Designing a minibinder for a cotton pentacotripeptide-repeat region

A phenylalanine on one of the target's helices lies at the center of this binding site, with a tyrosine and a valine extending the nonpolar surface beside it. The target is the pentacotripeptide-repeat region of a PRORP domain-containing protein from Gossypium, and the binder is a helical miniprotein of 75 residues. All structures here are models, so every effect on binding is computed rather than measured.

Target sequence: MLASRKFPNLVTYLILLDGLCKSGKLEDALKIFRAMQNSGLELNITSYTIVIDGLCKVEHIEDAKELFHELSVNVLKPNVYTYAVVFNGFCKE

Starting binder: MLSPREQRIKDALFAFLRILEEENEEAADKVFEGLDAFLNEGSVQALIDSAESVMGTISPEARKAARELIAVLRQ

In silico complex, binder last:
């Protein structure tokens, strides 16, 4: 059993990220999200979707759109759930 | 908060997409391209066109959902 000096696994990170977004600590959630990217963890579509949803809910729509476009740069394919989140957030106009 | 019309579009669209993801990933991808244009540019026609472009390659169940989506988009 190897000791881990980084986040223990992606699932634990996603739970933390979701909790921070729902408690209104979006700035902290974004910092953790970017730290995970820099640590070499392969972020998946679920982690992006959680942050995008959090951004939409606090009406930071431009940031949410930027992150959504970042998916194609990272060769991540949105799924139906991702599109449901962005439909709700982006169609508010 | 979605308007009643936007909610009808969402319901029909995601009913269609759920079927496509299970049946025909290629068709789902084409409809996602139309959805991107709808979300970024407001192009209702692009979404209609994408649903029509896959009509000949999808199941009867999926075609029924596609027709319902197109009908809602044209309202």
């Amino acid at each position: 059993m190897l000791a881990s000096r980084k986040f223990p696994n992606l699932v634990t990170y996603l739970i933390l990220l979701d909790g921070l977004c729902k408690s209104g600590k979006l700035e902290d959630a974004l910092k953790i999200f970017r730290a995970m990217q820099n640590s070499g963890l392969e972020l998946n579509i679920t982690s992006y979707t959680i942050v995008i949803d959090g951004l939409c809910k606090v009406e930071h729509i431009e940031d949410a759109k930027e992150l959504f476009h970042e998916l194609s740069v990272n060769v991540l394919k949105p799924n139906v759930y991702t599109y449901a989140v962005v439909f709700n957030g982006f169609c508010k106009e | 908060m979605l308007s009643p019309r936007e909610q009808r579009i969402k319901d029909a669209l995601f009913a269609f997409l759920r079927i496509l993801e299970e049946e025909n990933e290629e068709a789902a991808d084409k409809v996602f391209e139309g959805l991107d244009a709808f979300l970024n540019e407001g192009s209702v026609q692009a979404l209609i066109d994408s649903a029509e472009s896959v009509m000949g390659t999808i199941s009867p169940e999926a075609r029924k959902a596609a027709r319902e989506l197109i009908a809602v988009l044209r309202q």

At the start, binder residues Leu2, Ile9, Lys10, Leu13, Phe14, Phe38 and Leu39 surround target Phe87, while the binder's second helix also covers target Tyr83 and Val80. Each step mutates the template, meaning the best binder so far.

1. What does K10M do in helix 1? It comes out far behind in the prediction. Binder Lys10 lies against target Phe87 and hydrogen-bonds to target Asn88, whereas the variant cannot be placed reliably. Methionine keeps a long chain but lacks the charged, hydrogen-donating tip, which is probably what the position needs.

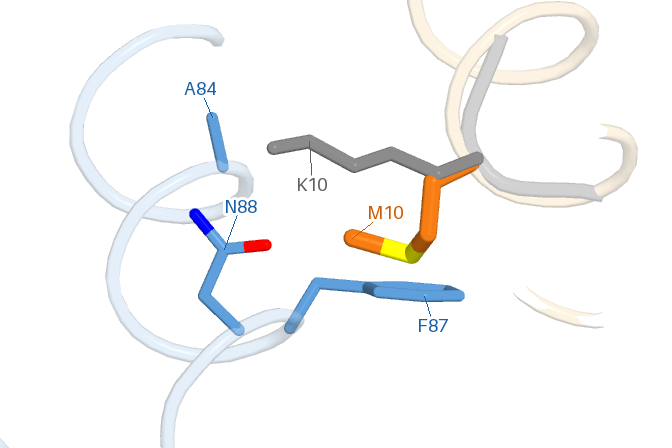
K10M laid onto the template's pose near target Ala84, Phe87 and Asn88, with the old side chain gray, the new one orange and target residues blue. Each close-up shows one of several predicted models, with close polar atoms joined by dashes; the text follows the consensus of the predictions, so the two can differ.

2. How does E25Y/F38I fare in helix 2? The calculation strongly disfavors it. In the template, Glu25 forms a salt bridge with target Lys77 and Phe38 rests on target Phe87. The pair removes that charge and that ring, and no dependable pose remains. This step cannot separate their effects.

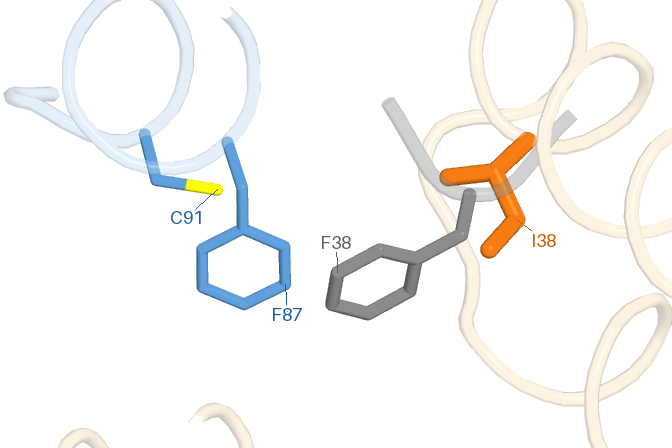
F38I overlaid on the template's pose, with target Phe87 and Cys91.

3. Does L35I, an exchange of isomers, matter? Predicted affinity is much lower. Binder Leu35, in helix 2, touches target Tyr83, but the variant's binding mode is uncertain. Isoleucine branches closer to the backbone, which may suit both the helix and the space beside the tyrosine less well.

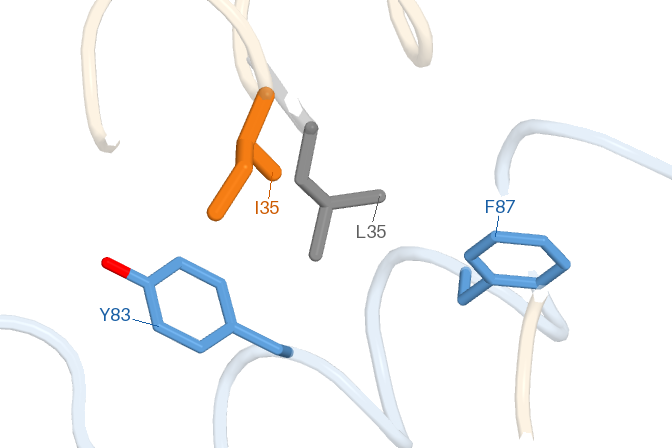
L35I beside target Tyr83 and Phe87.

4. What follows from F32M/F38W? The pair is predicted to destabilize the complex greatly. Binder Phe32 spans target Val80 and Tyr83, and binder Phe38 meets target Phe87. One ring becomes a flexible chain and the other grows, but without a trustworthy pose the cause stays unclear.

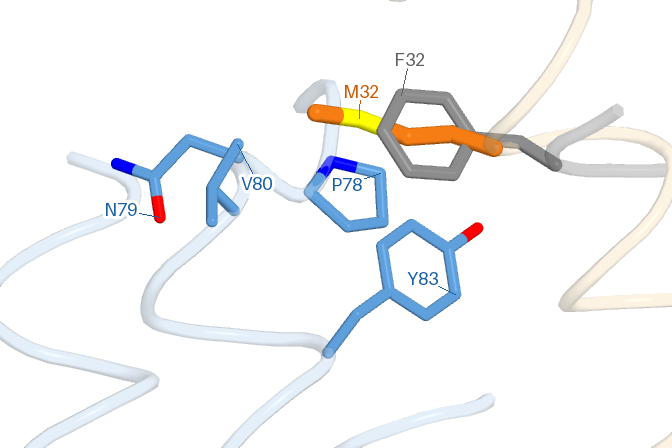
F32M with target Pro78, Asn79, Val80 and Tyr83.

5. What about M1S/E6N, near the binder's amino terminus? It comes out far ahead in the prediction and becomes the template. Glu6, in helix 1, only grazes target Phe87, Cys91 and Glu93, while Asn6 hydrogen-bonds to the backbone of target Cys91. Binder position 1 makes glancing contact either way. Binder Leu2 gains packing against target Lys92, as does binder Lys10 against target Asn88. The new bond and the removal of a negative charge near target Glu93 plausibly help, though neither mutation is tested alone.

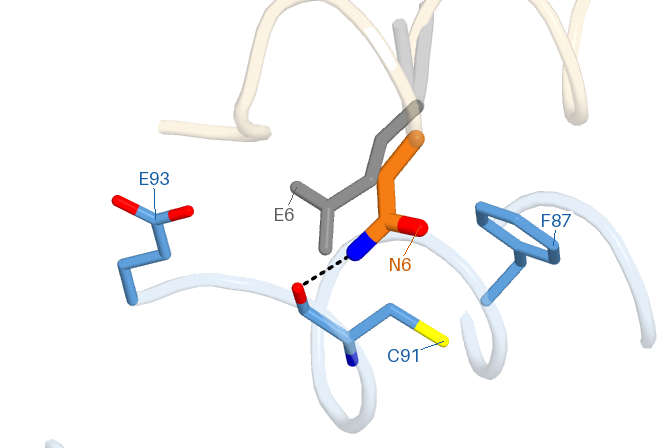
E6N with target Phe87, Cys91 and Glu93.

6. How does S1M/K10R compare? Predicted affinity is about the same, and the template stays. Where Ser1 brushes the target, Met1 makes a backbone-to-backbone hydrogen bond with target Glu93. Binder Arg10 loses packing against target Asn88 but keeps the hydrogen bond to it and the contact with target Phe87. Unless the effects cancel, either long, positive side chain seems to serve, and serine at position 1 looks dispensable.

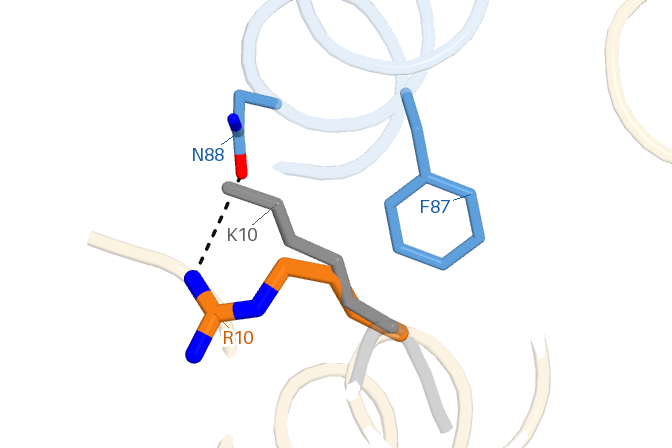
K10R beside target Phe87 and Asn88.

7. What is the effect of A28L in helix 2? It is favored by the calculation and joins the template. Ala28 has no lasting contact, whereas Leu28 reaches target Val80. The longer nonpolar side chain probably helps by burying more of the valine.

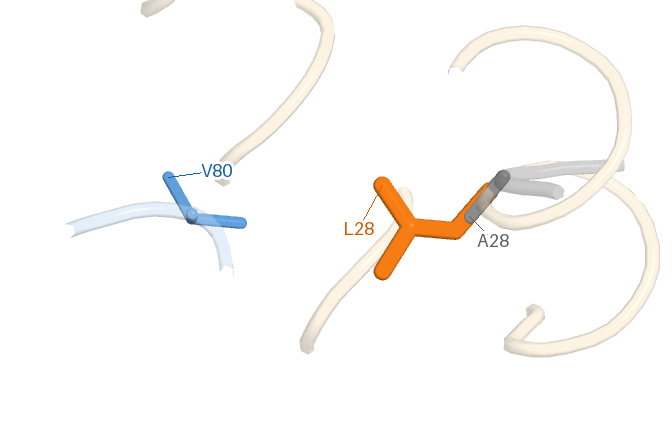
A28L beside target Val80.

8. Does A71K, in helix 4, change anything? The prediction is essentially level, so alanine stays. Neither residue makes steady contact with the target, which likely explains why the added charge matters little.

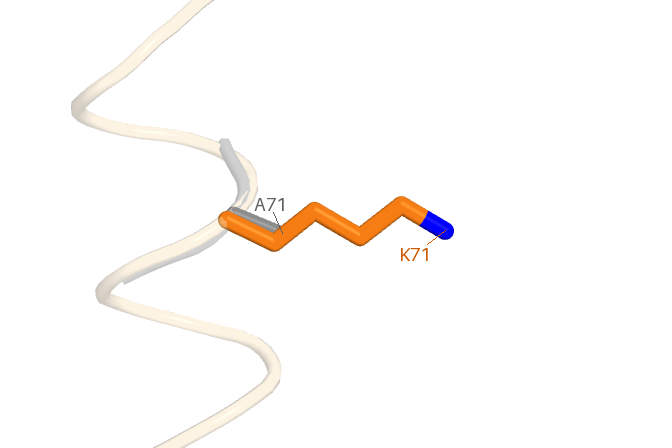
A71K, with no target residue close enough to draw.

9. Where does F14G/L28Y land? It falls far behind in the prediction. Binder Phe14, in helix 1, contacts target Val80, Tyr83, Ala84 and Phe87, while glycine scarcely reaches the valine. Binder Tyr28 trades leucine's contact with that valine for a hydrogen bond to the backbone of target Pro78. Helix 1 picks up other contacts, but binder Leu17 and Phe32 also leave the valine, and binder Asp36 loses its bond to target Tyr83. Lost nonpolar packing is the likely cost, and both mutations may contribute.

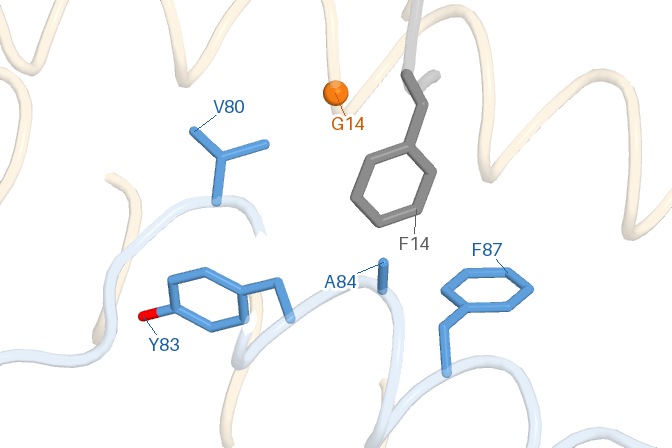
F14G with target Val80, Tyr83, Ala84 and Phe87.

10. What happens with F32H? Predicted affinity is lower. Histidine keeps the contact with target Tyr83 but loses target Val80, and binder Leu28 slips off that valine too. The disturbance to Leu28 may matter more than position 32's own lost contact.

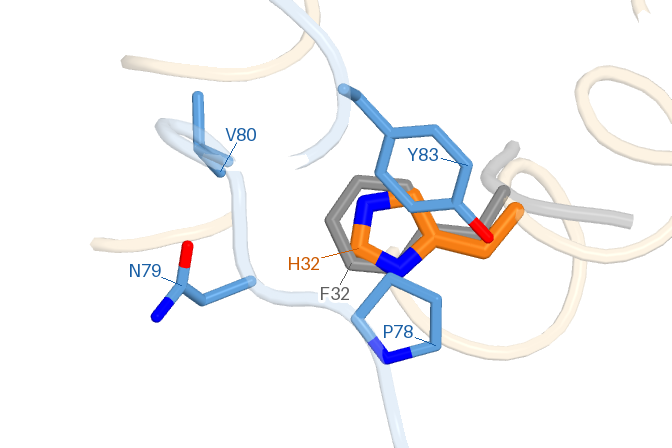
F32H near target Pro78, Asn79, Val80 and Tyr83.

11. How is E25V received? The calculation shows no real preference, and glutamate stays. The salt bridge to target Lys77 disappears, and valine finds no steady partner. That bridge seems to add little, perhaps because binder Asp29 pairs with the same lysine. This also casts suspicion on F38I in step 2, although tyrosine at position 25 is never tested alone.

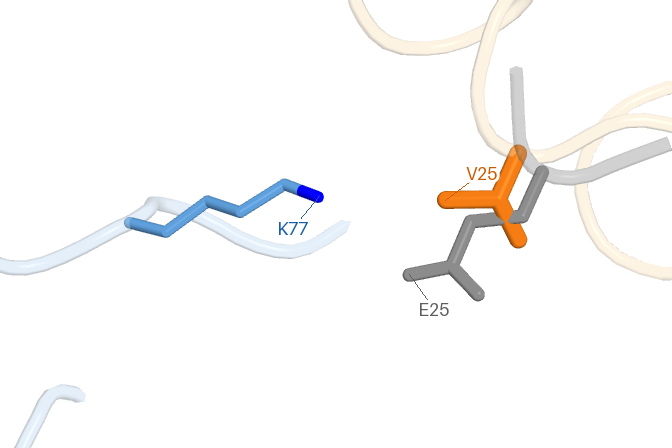
E25V beside target Lys77.

12. What does D36N do in helix 2? Predicted affinity hardly moves, leaving the template unchanged. Aspartate and asparagine both lie against target Tyr83 and hydrogen-bond to it, so the negative charge appears unnecessary.

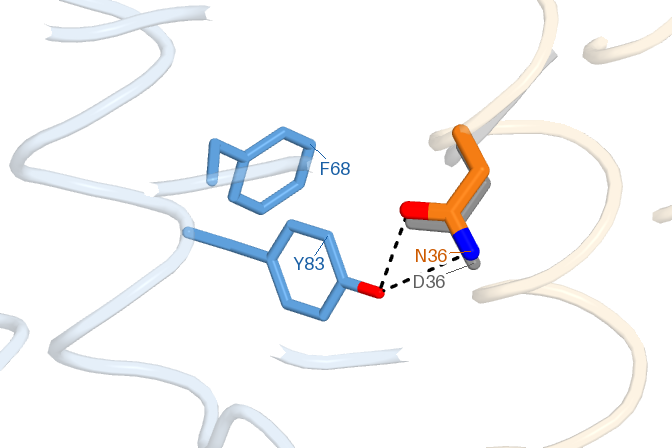
D36N with target Phe68 and Tyr83.

13. How does L13H/F14Y affect the complex? It is predicted to destabilize it greatly. Binder position 13 loses its hold on target Phe87, and binder Tyr14 keeps target Val80 and Ala84 but loses both target rings. Binder Leu28 and Phe32 leave the valine, the latter shifting to target Pro78 and Asn79. Both mutations bring polar groups into nonpolar packing, a plausible source of the loss.

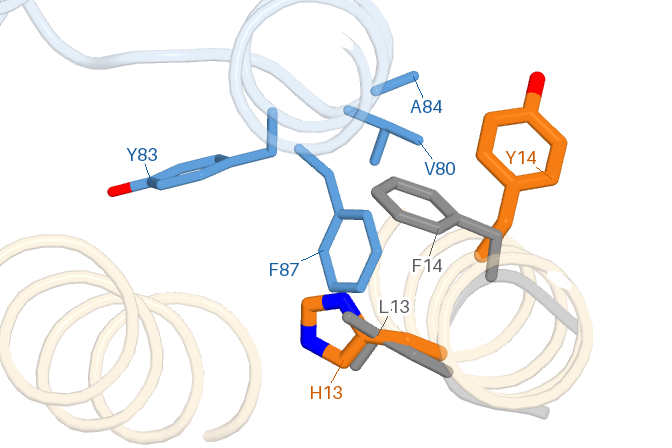
L13H/F14Y with target Val80, Tyr83, Ala84 and Phe87.

14. What comes of L35F/L39M in helix 2? Predicted affinity is far lower. Binder Phe35 keeps target Tyr83 and adds target Phe87. Binder Met39 gives up leucine's contacts with those rings, retains target Val86 and reaches target Phe90 and Cys91, while binder Leu2 loses target Lys92. New contacts need not mean a better fit: the larger ring may crowd position 39 out of place.

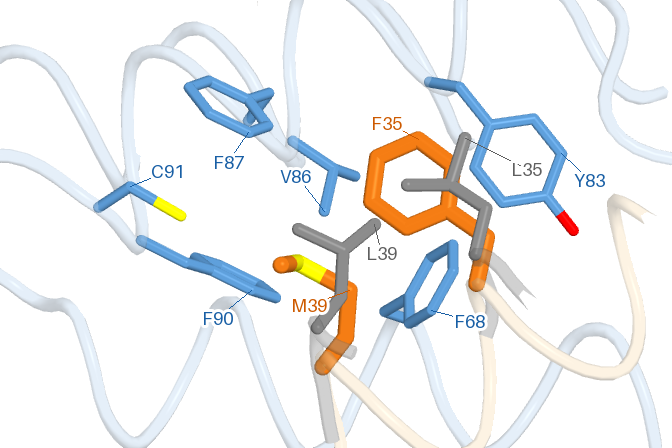
L35F/L39M among target Phe68, Tyr83, Val86, Phe87, Phe90 and Cys91.

15. And F32S? It draws roughly even in the prediction and is not carried forward. Like histidine, serine keeps target Tyr83 and loses target Val80. Here, however, binder Leu28 stays on the valine, and binder Leu39 and Asn40 gain contact with target Phe68, which may offset the missing ring.

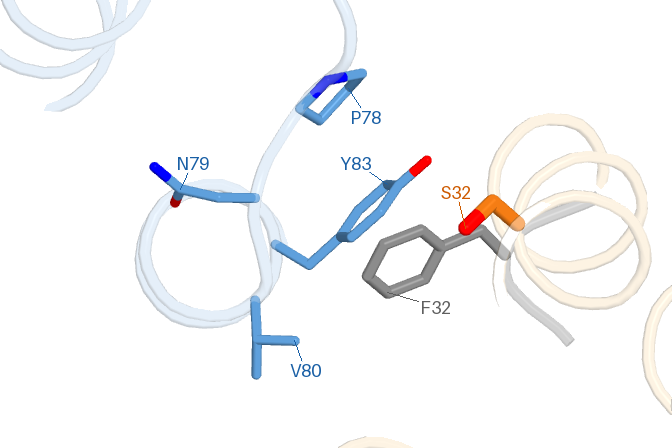
F32S near target Pro78, Asn79, Val80 and Tyr83.

16. How does F14Y/F38W perform? It is heavily disfavored by the calculation. Binder Trp38 still meets target Phe87, but binder Tyr14 again loses target Tyr83 and Phe87. Binder Leu2, Leu13 and Leu28 also lose packing. The resemblance to step 13 suggests that the added hydroxyl fits poorly, but F38W also features in step 4, so neither mutation can take sole blame.

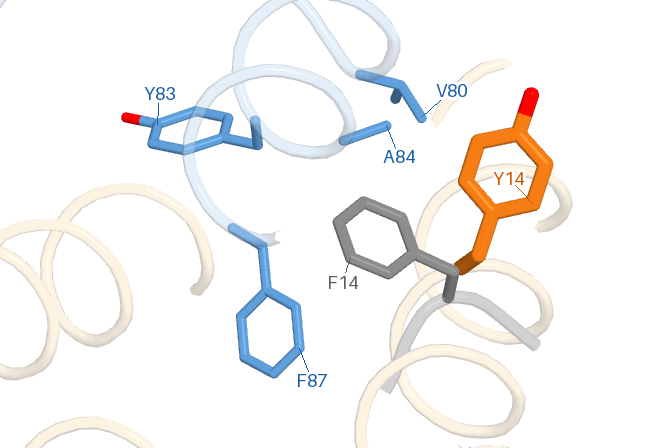
F14Y with target Val80, Tyr83, Ala84 and Phe87.

The best design overall carries M1S/E6N/A28L. It comes out far ahead of the start in the prediction, with a confidently modeled interface.

Final binder: SLSPRNQRIKDALFAFLRILEEENEEALDKVFEGLDAFLNEGSVQALIDSAESVMGTISPEARKAARELIAVLRQ

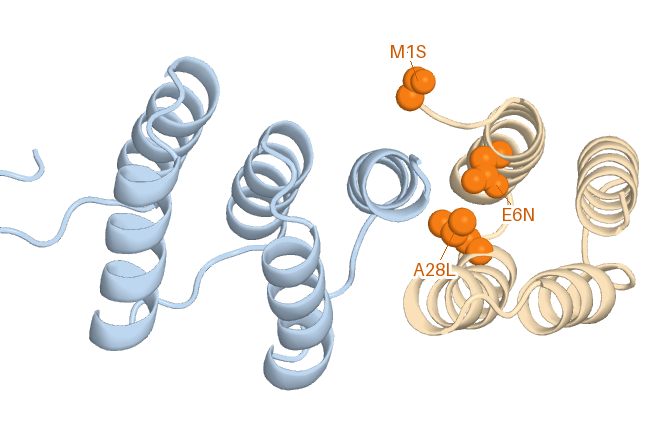
The final complex, with the target pale blue, the binder pale orange and the side chains of M1S/E6N/A28L as orange spheres.

For this target, the predictions favor closely fitted nonpolar side chains over its Phe87, Tyr83 and Val80. On the binder, that means phenylalanine at 14 and 38 and leucine at 13, 28, 35 and 39, with single mutations supporting the choices at 28 and 35. They also favor a long, positive hydrogen-bond donor at 10 for target Asn88, and probably asparagine at 6 for the backbone of target Cys91.

Binder positions 1, 25, 36 and 71 show some latitude, and 32 accepts serine better than histidine. The calculations argue against methionine at 10 and isoleucine at 35. On the less direct evidence of paired mutations, they also discourage removing the ring at 14, adding polar groups at 13 or 14, and reshaping the side chains at 38 and 39.